Mutating a nanobody against a Synechococcus AIG2-like protein

The surface this nanobody covers is a patch of β-strands and adjoining loops, where hydrophobic side chains lie among polar and charged ones. It belongs to a gamma-glutamylcyclotransferase AIG2-like domain-containing protein from an unclassified Synechococcus.

Target sequence, possibly a single domain: MQSLDRLFVYGTLKANGSAHDLIRGAEREADGLVENAEVIEVRGYPMLRSGSGTVPGEVYLIPEDRWSALDEWEDAPRAYQRRKRRLMDGREVWVYEAP

Starting nanobody (VHH): EVQLVESGGGVVQPGRSLRLSCAASGFTISSYNMHWVRQAPGKGLEWIGWIETDGDTNYNPSLKSLVTISRDDSTNTLYLQMNSLRAEDTAIYYCARSKGVINAYTIGYWGKGTLVTVSS

Computed backbone of the complex, before any changes:
Amino acid sequence: MQSLDRLFVYGTLKANGSAHDLIRGAEREADGLVENAEVIEVRGYPMLRSGSGTVPGEVYLIPEDRWSALDEWEDAPRAYQRRKRRLMDGREVWVYEAP
Amino acid sequence: EVQLVESGGGVVQPGRSLRLSCAASGFTISSYNMHWVRQAPGKGLEWIGWIETDGDTNYNPSLKSLVTISRDDSTNTLYLQMNSLRAEDTAIYYCARSKGVINAYTIGYWGKGTLVTVSS
Repeated sequence: MQSLDRLFVYGTLKANGSAHDLIRGAEREADGLVENAEVIEVRGYPMLRSGSGTVPGEVYLIPEDRWSALDEWEDAPRAYQRRKRRLMDGREVWVYEAP
Repeated sequence: EVQLVESGGGVVQPGRSLRLSCAASGFTISSYNMHWVRQAPGKGLEWIGWIETDGDTNYNPSLKSLVTISRDDSTNTLYLQMNSLRAEDTAIYYCARSKGVINAYTIGYWGKGTLVTVSS
């Protein structure tokens, strides 16, 4: 069985065709909410950071062999860092967020 | 002062439809992204969807065929239409507003919720 882990996708990342190419074919779970967070805009990119608020997003099951490509894609030019967060429904997800 | 007051909840039979309302005050409803969120007994919050300032809607794919979000700018009111209700749709339903115009993807304000119970 292929190892799968959850990716939480928020903001305009939901509309970015290039980011969707990297998650193409991945199983989508129910949408989720991240609490104690906010989305700010940095150089035209939405970036999640800790803050007062709740951020809705999509949840995808990502095979272990895709994370390196995602990390590379999210690193430049946007400089996102991948961190674990817990959704309000208890699911643990990876989130690309502000450094 | 931003206020969101949901109404229209109650007990409804399975298979029926129900429309919830959210009266907004302290801001112009069409200037912010507006959300519906629900919480079933013993479960976490589930995002239903939103309506953006331009009127475009986006829905949780698990609920897309069952719900419609709309807005009446003249009465400053947000609506949630729910069809073919099932027992699993029993929940407290919350209206919510984005934190700000710039911070449009963050929920920052919540109503107190309205209870919908789907029961025969």

Every structure and binding effect here is computed, not measured. Numbering runs sequentially along each chain, without an antibody scheme. Each design mutates the parent sequence, the best binder so far, in its CDR3 loop unless stated otherwise. The starting nanobody cannot be placed reliably on the target, so its contacts are unknown.

Design 1. Problem: Sort p.Thr106Val into one of three bins: stronger binder, weaker binder, or no change. Solution: Weaker binder, as predicted. A methyl replaces a hydroxyl, but neither version docks convincingly, and any comparison between two such models is tentative.

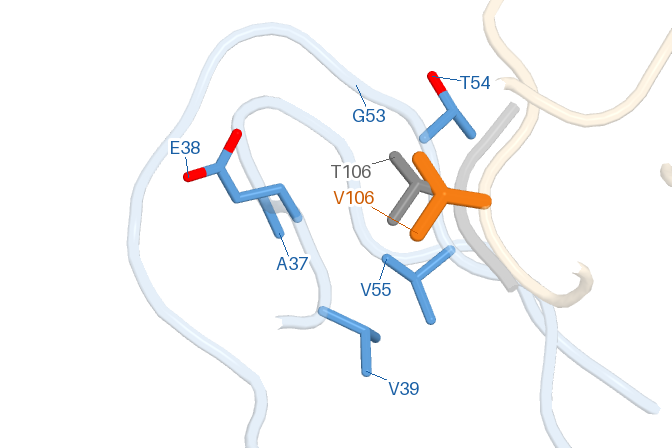
Mutation p.Thr106Val near target Glu38, Val39 and Val55, with the old side chain gray, the new one orange and target residues blue. Dashes in these pictures mark polar contacts in a single prediction; some don't hold up in repeat predictions, and the text doesn't count them.

Design 2. Problem: Is predicted binding lower or higher after p.Thr106Ser/p.Ile107Phe? Solution: Lower. Trimming one side chain and making its neighbor aromatic leaves the placement uncertain, and neither mutation can be blamed alone.

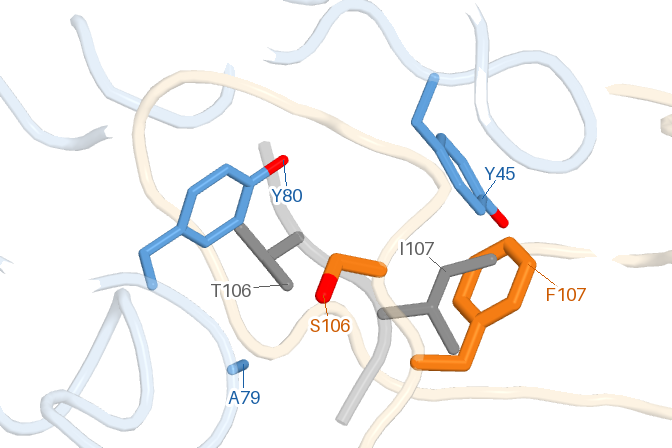
Mutations p.Thr106Ser/p.Ile107Phe with target Tyr45, Ala79 and Tyr80, the parent overlaid on the new pose.

Design 3. Problem: Would p.Lys99Tyr/p.Ile107Asn be a step backward? Solution: Yes, modelled binding worsens. The loop gives up a positive charge and a hydrophobic side chain, with no dependable pose to show which matters.

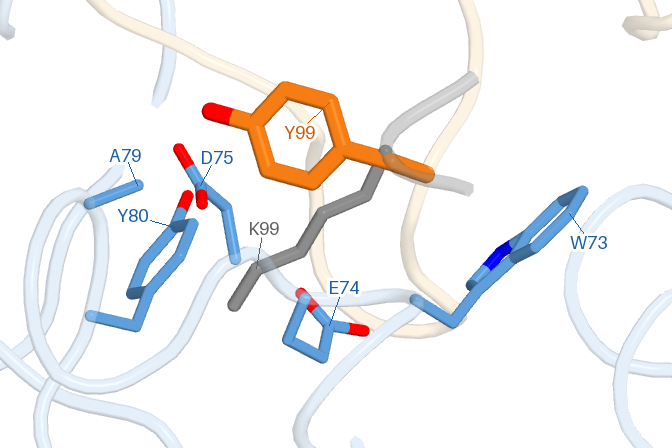
Mutation p.Lys99Tyr with target Trp73, Glu74 and Asp75, the parent overlaid on the new pose.

Design 4. Problem: Is p.Lys99Tyr alone a poorer binder than the parent sequence? Solution: Yes, it is predicted to be poorer. Tyrosine is unhelpful even by itself, though the unsettled model cannot say why.

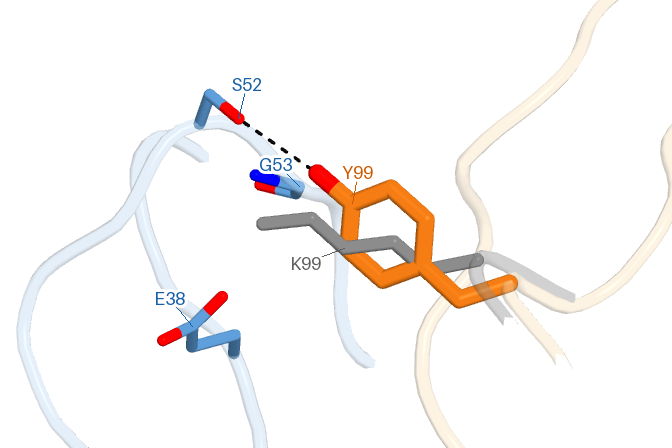
Mutation p.Lys99Tyr with target Glu38, Ser52 and Gly53.

Design 5. Problem: The claim is that p.Lys99Arg/p.Tyr105Asn binds better than the parent sequence. Agree or disagree? Solution: Disagree; it is expected to bind worse. The positive charge stays, an aromatic ring goes, and the docking remains unresolved.

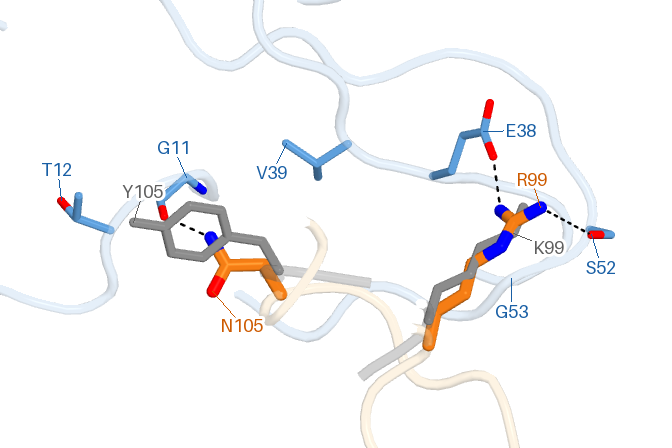
Mutations p.Lys99Arg/p.Tyr105Asn with target Gly11, Glu38, Val39 and Ser52.

Design 6. Problem: Where does p.Tyr105Asn alone belong: stronger, weaker, or unchanged? Solution: Weaker, by prediction. The tyrosine may be useful, but there are no trustworthy contacts to confirm it.

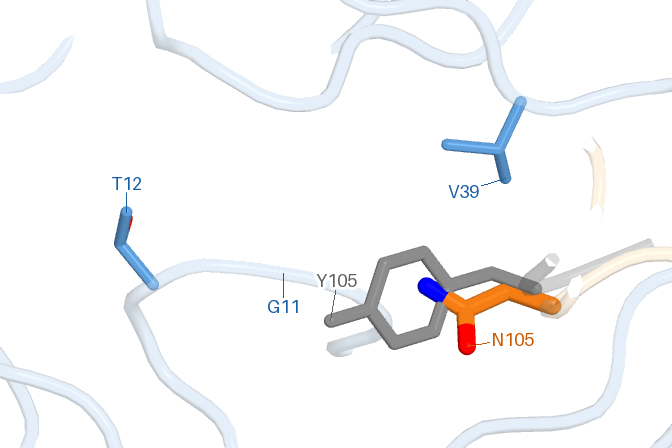
Mutation p.Tyr105Asn with target Gly11, Thr12 and Val39.

Design 7. Problem: Is computed binding lower or higher after p.Ile107His? Solution: Lower. Every design replacing this isoleucine so far has lost ground, which suggests a preference for its branched, nonpolar shape, although the pose is still doubtful.

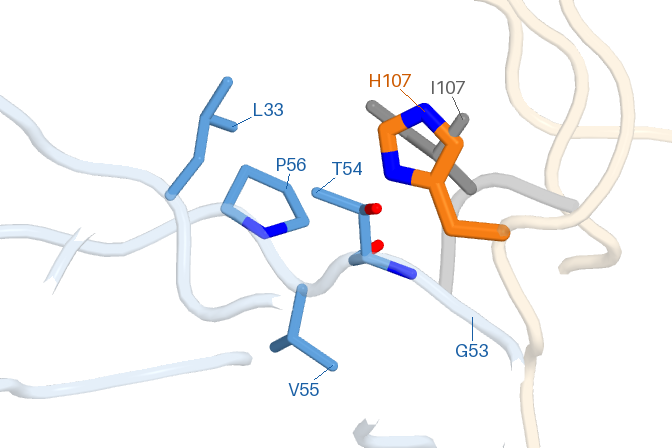
Mutation p.Ile107His with target Leu33, Thr54 and Pro56.

Design 8. Problem: Would p.Asn103Asp/p.Tyr105Pro set the binder back? Solution: Yes, predicted binding worsens. Aspartate adds a charge and proline restricts the backbone; without a credible pose, either could be responsible.

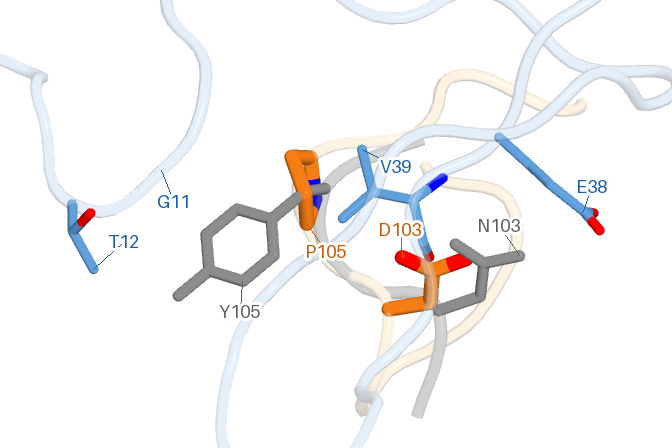
Mutations p.Asn103Asp/p.Tyr105Pro with target Gly11, Thr12, Glu38 and Val39.

Design 9. Problem: Is p.His35Ile, in CDR1, a poorer binder than the parent sequence? Solution: Yes, poorer in the computation. An aliphatic chain replaces a polar ring, and the uncertain placement offers no explanation.

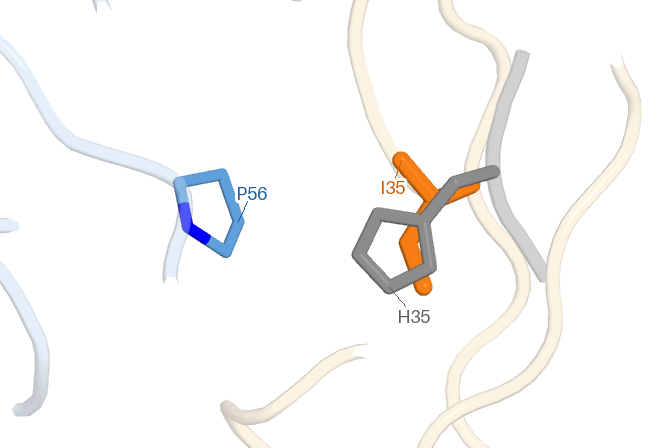
Mutation p.His35Ile with target Pro56.

Design 10. Problem: Suppose p.Lys99Asp is called a better binder than the parent sequence. Agree or disagree? Solution: Agree, it is predicted to bind better, and it becomes the parent sequence. The nanobody now has a credible pose, yet its Asp99 makes no consistent contact with the target, so contacts do not explain the gain. The charge reversal may act indirectly, perhaps on loop shape.

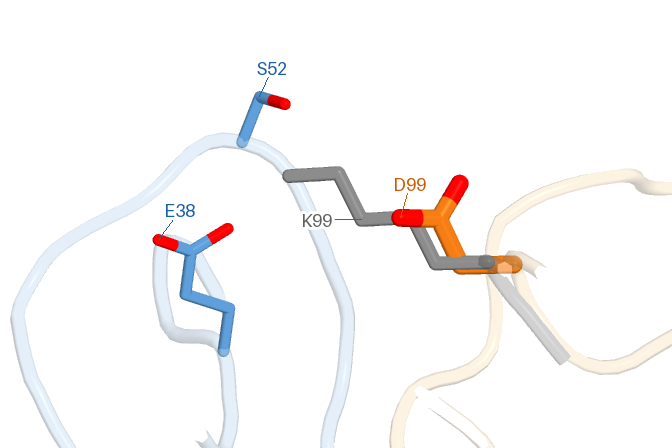
Mutation p.Lys99Asp with target Glu38 and Ser52.

Design 11. Problem: Binder Asn103 only grazes target Glu38 and Val39. Sort p.Asn103Thr: stronger, weaker, or no change? Solution: Much weaker, in the prediction. The reliable pose disappears. Such light contacts hardly explain so large a loss; threonine's β-branch may disfavor a backbone shape that asparagine allows.

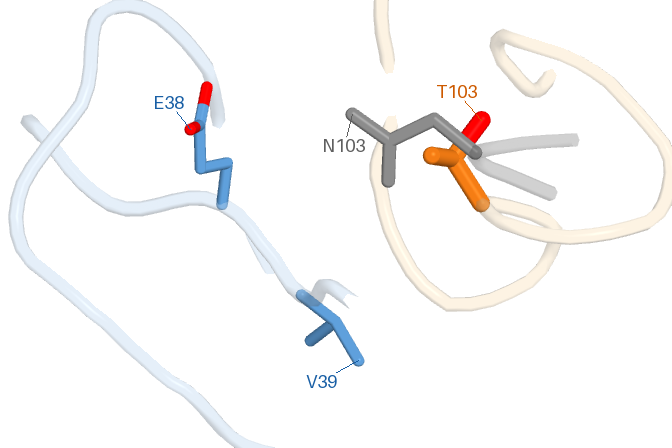
Mutation p.Asn103Thr with target Glu38 and Val39.

Design 12. Problem: Binder Gly100 and Gly108 have no lasting contact with the target. Is predicted binding lower or higher after p.Gly100Ser/p.Gly108Leu? Solution: Much higher, and both mutations join the parent sequence. Ser100 still has no regular partner, and Leu108 just brushes target Ser52 and Gly53. Elsewhere, binder Trp47 gains packing against target Gly57, and binder Val101 against target Val39 and Ile40. Binder Tyr105 leaves target Gly11 and Val39, and binder Thr106 leaves target Val55. Replacing flexible glycines may settle the loop into a better-fitting shape, but neither mutation can take the credit alone.

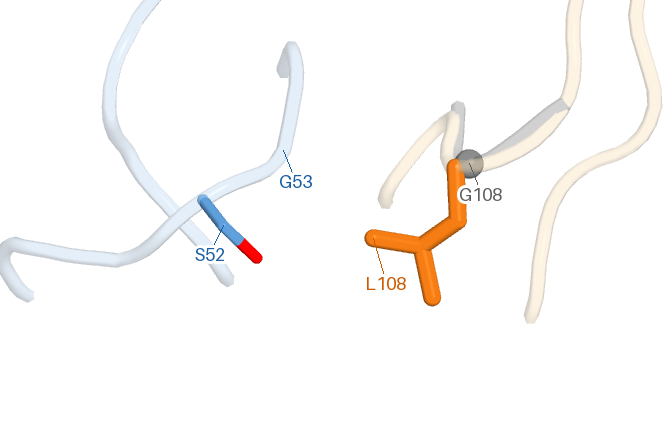
Mutation p.Gly108Leu with target Ser52 and Gly53.

Design 13. Problem: Binder Asn103 now rests against target Gly11, hydrogen-bonds to that residue's backbone and to target Asn16, and makes a backbone hydrogen bond with target Lys14. Would p.Asn103Arg be a step backward? Solution: Yes, modelled binding worsens sharply. The pose shifts, and Arg103 forms a salt bridge with target Glu38 but lies near the like charge of target Arg49. Binder Tyr105 returns to target Gly11 and Val39, while binder Trp47 and Val101 lose their recently gained packing. The salt bridge apparently cannot replace a compact amide's fit against the target loop.

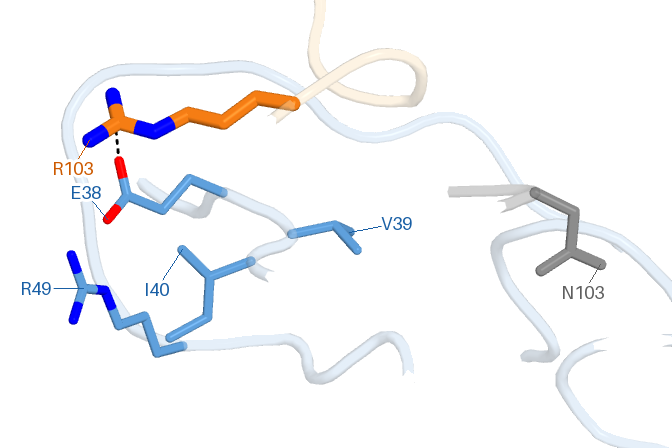
Mutation p.Asn103Arg with target Glu38 and Arg49, the parent overlaid on the new pose.

Design 14. Problem: Binder Val101 nestles against target Val39, Ile40, Glu41 and Pro46. Is p.Val101Lys a poorer binder than the parent sequence? Solution: Yes, far poorer by prediction. Lys101 finds no stable partner. Binder Trp47, Ile102 and Asn103 lose interactions with target Gly57, Tyr45 and Gly11, respectively. New contacts, from binder Pro61 to target Asp31 and from binder Asn103 and Tyr105 to target Val39, do not compensate. A long, charged chain probably suits this largely nonpolar patch badly, despite the nearby glutamate.

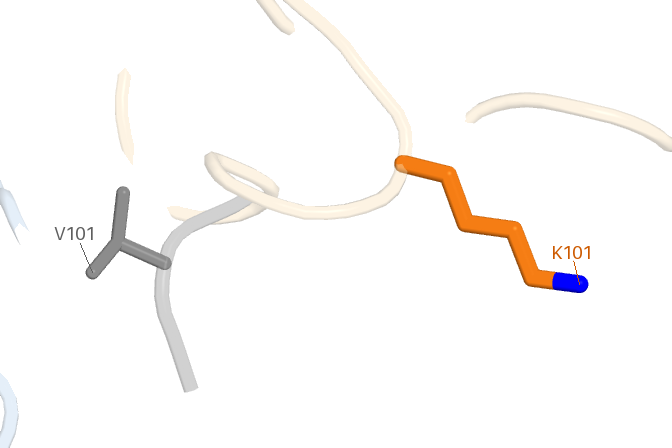
Mutation p.Val101Lys, the parent overlaid on the new pose, with no target residue near enough to draw.

Design 15. Problem: Binder Ile107 lies against target Thr54 and Pro56, sharing a backbone-to-backbone hydrogen bond with the threonine, while binder Leu108 skims target Ser52 and Gly53. Agree or disagree that p.Ile107Leu/p.Leu108His improves on the parent sequence? Solution: Disagree; it is expected to bind far worse. No dependable pose remains. Isoleucine's β-branch may support the extended backbone that pairs with the target strand, but the histidine could also be at fault.

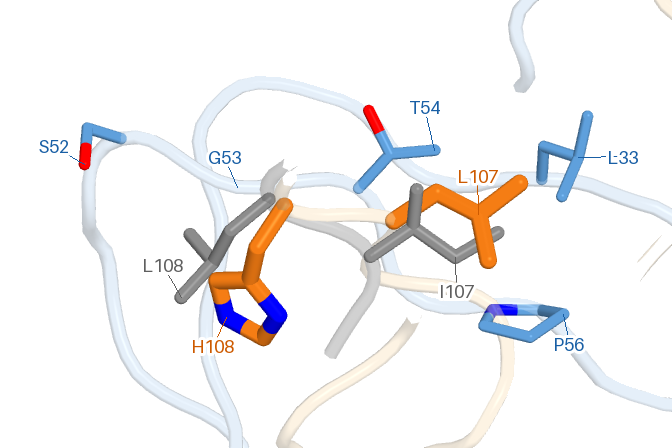
Mutations p.Ile107Leu/p.Leu108His overlaid on the parent's pose, with target Ser52, Gly53, Thr54 and Pro56.

Design 16. Problem: Binder Ala104 tucks against target Tyr10, Val39 and Pro46, and binder Tyr105 against target Pro56. Which bin takes p.Ala104Tyr/p.Tyr105Phe: stronger, weaker, or no change? Solution: Far weaker, as modelled. The placement becomes uncertain. Tyrosine probably overfills the alanine's space, though losing the hydroxyl at 105 may contribute.

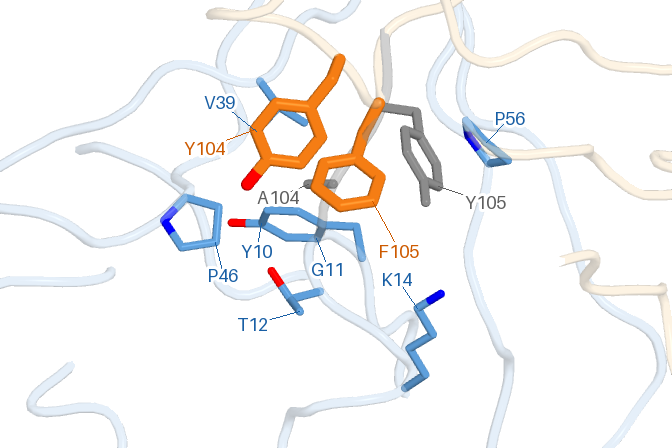
Mutations p.Ala104Tyr/p.Tyr105Phe with target Tyr10, Val39, Pro46 and Pro56.

Design 17. Problem: Binder Ala104 sits as before, while binder Thr106 touches target Glu38 and Gly53 and hydrogen-bonds to the backbone of target Val39. Is computed binding lower or higher after p.Ala104Trp/p.Thr106Asn? Solution: Much lower. Again the nanobody has no convincing pose. Crowding at 104 would fit both aromatic replacements, but neither is tested alone, and the threonine's hydrogen bond is also at stake here.

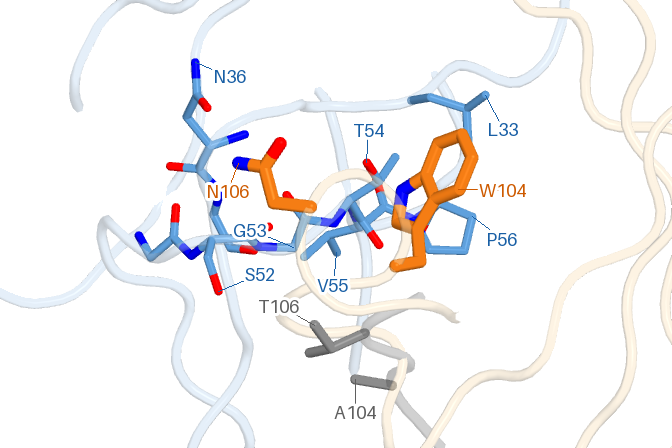
Mutations p.Ala104Trp/p.Thr106Asn overlaid on the parent's pose, with target Ala37, Gly53, Thr54 and Val55.

Design 18. Problem: Binder Asn103 holds the target loop at Gly11, Lys14 and Asn16, and binder Tyr105 leans on target Pro56. Would p.Asn103Arg/p.Tyr105Ser be a step backward? Solution: Yes, a large one in predicted binding. Arg103 has no persistent contact, and Ser105 only lightly meets target Val39, Thr54, Val55 and Pro56. Binder Trp47 loses its packing with target Gly57, as does binder Val101 with target Val39 and Ile40. The arginine alone is already very costly, so the serine's share is unclear.

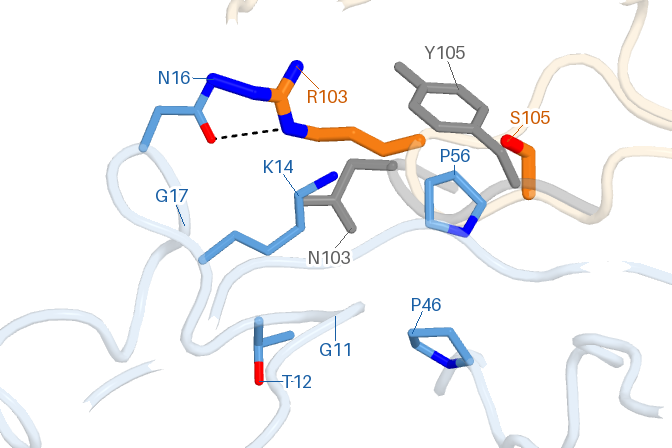
Mutations p.Asn103Arg/p.Tyr105Ser with target Gly11, Lys14, Asn16 and Pro56.

The best overall is design 12, carrying p.Lys99Asp/p.Gly100Ser/p.Gly108Leu. It is predicted to bind far better than the starting nanobody, with moderate confidence in its interface.

Final sequence: EVQLVESGGGVVQPGRSLRLSCAASGFTISSYNMHWVRQAPGKGLEWIGWIETDGDTNYNPSLKSLVTISRDDSTNTLYLQMNSLRAEDTAIYYCARSDSVINAYTILYWGKGTLVTVSS

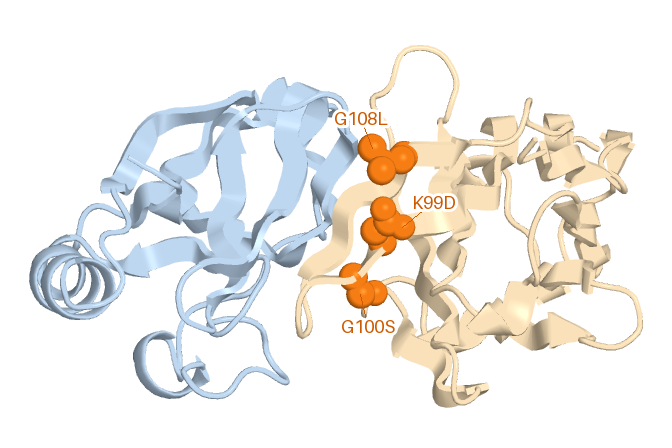
The final complex, with the target pale blue, the binder pale orange and side chains that differ from the start as orange spheres.

What does this target want from a binder? The predictions favor an interface carried by CDR3 positions 101 to 107. Nonpolar Val101 and small Ala104 fit the patch around target Val39 and Pro46, while hydrophobic binder Ile102 covers target Glu41, Gly44 and Tyr45. Short, neutral polar side chains supply hydrogen bonds, from binder Asn103 to the target's Gly11 loop and from binder Thr106 to the backbone of target Val39. The binder's aromatic Tyr105 and branched Ile107 meet target Pro56, with the isoleucine's backbone paired to target Thr54.

The nanobody framework widens the footprint: Leu45 and Trp47 gather around target Leu33, while Asn60, Pro61 and Trp110 meet target Asp31, Arg28 and Thr54, respectively.

On the loop's flanks, the predictions favor binder Asp99 and the Ser100 and Leu108 pair, although these scarcely touch the target. They disfavor long, positively charged side chains at 101 and 103, and threonine at 103. Less certainly, because the evidence comes from paired mutations or doubtful poses, they also argue against bulky rings at 104 and against the replacements tried at 105 to 107.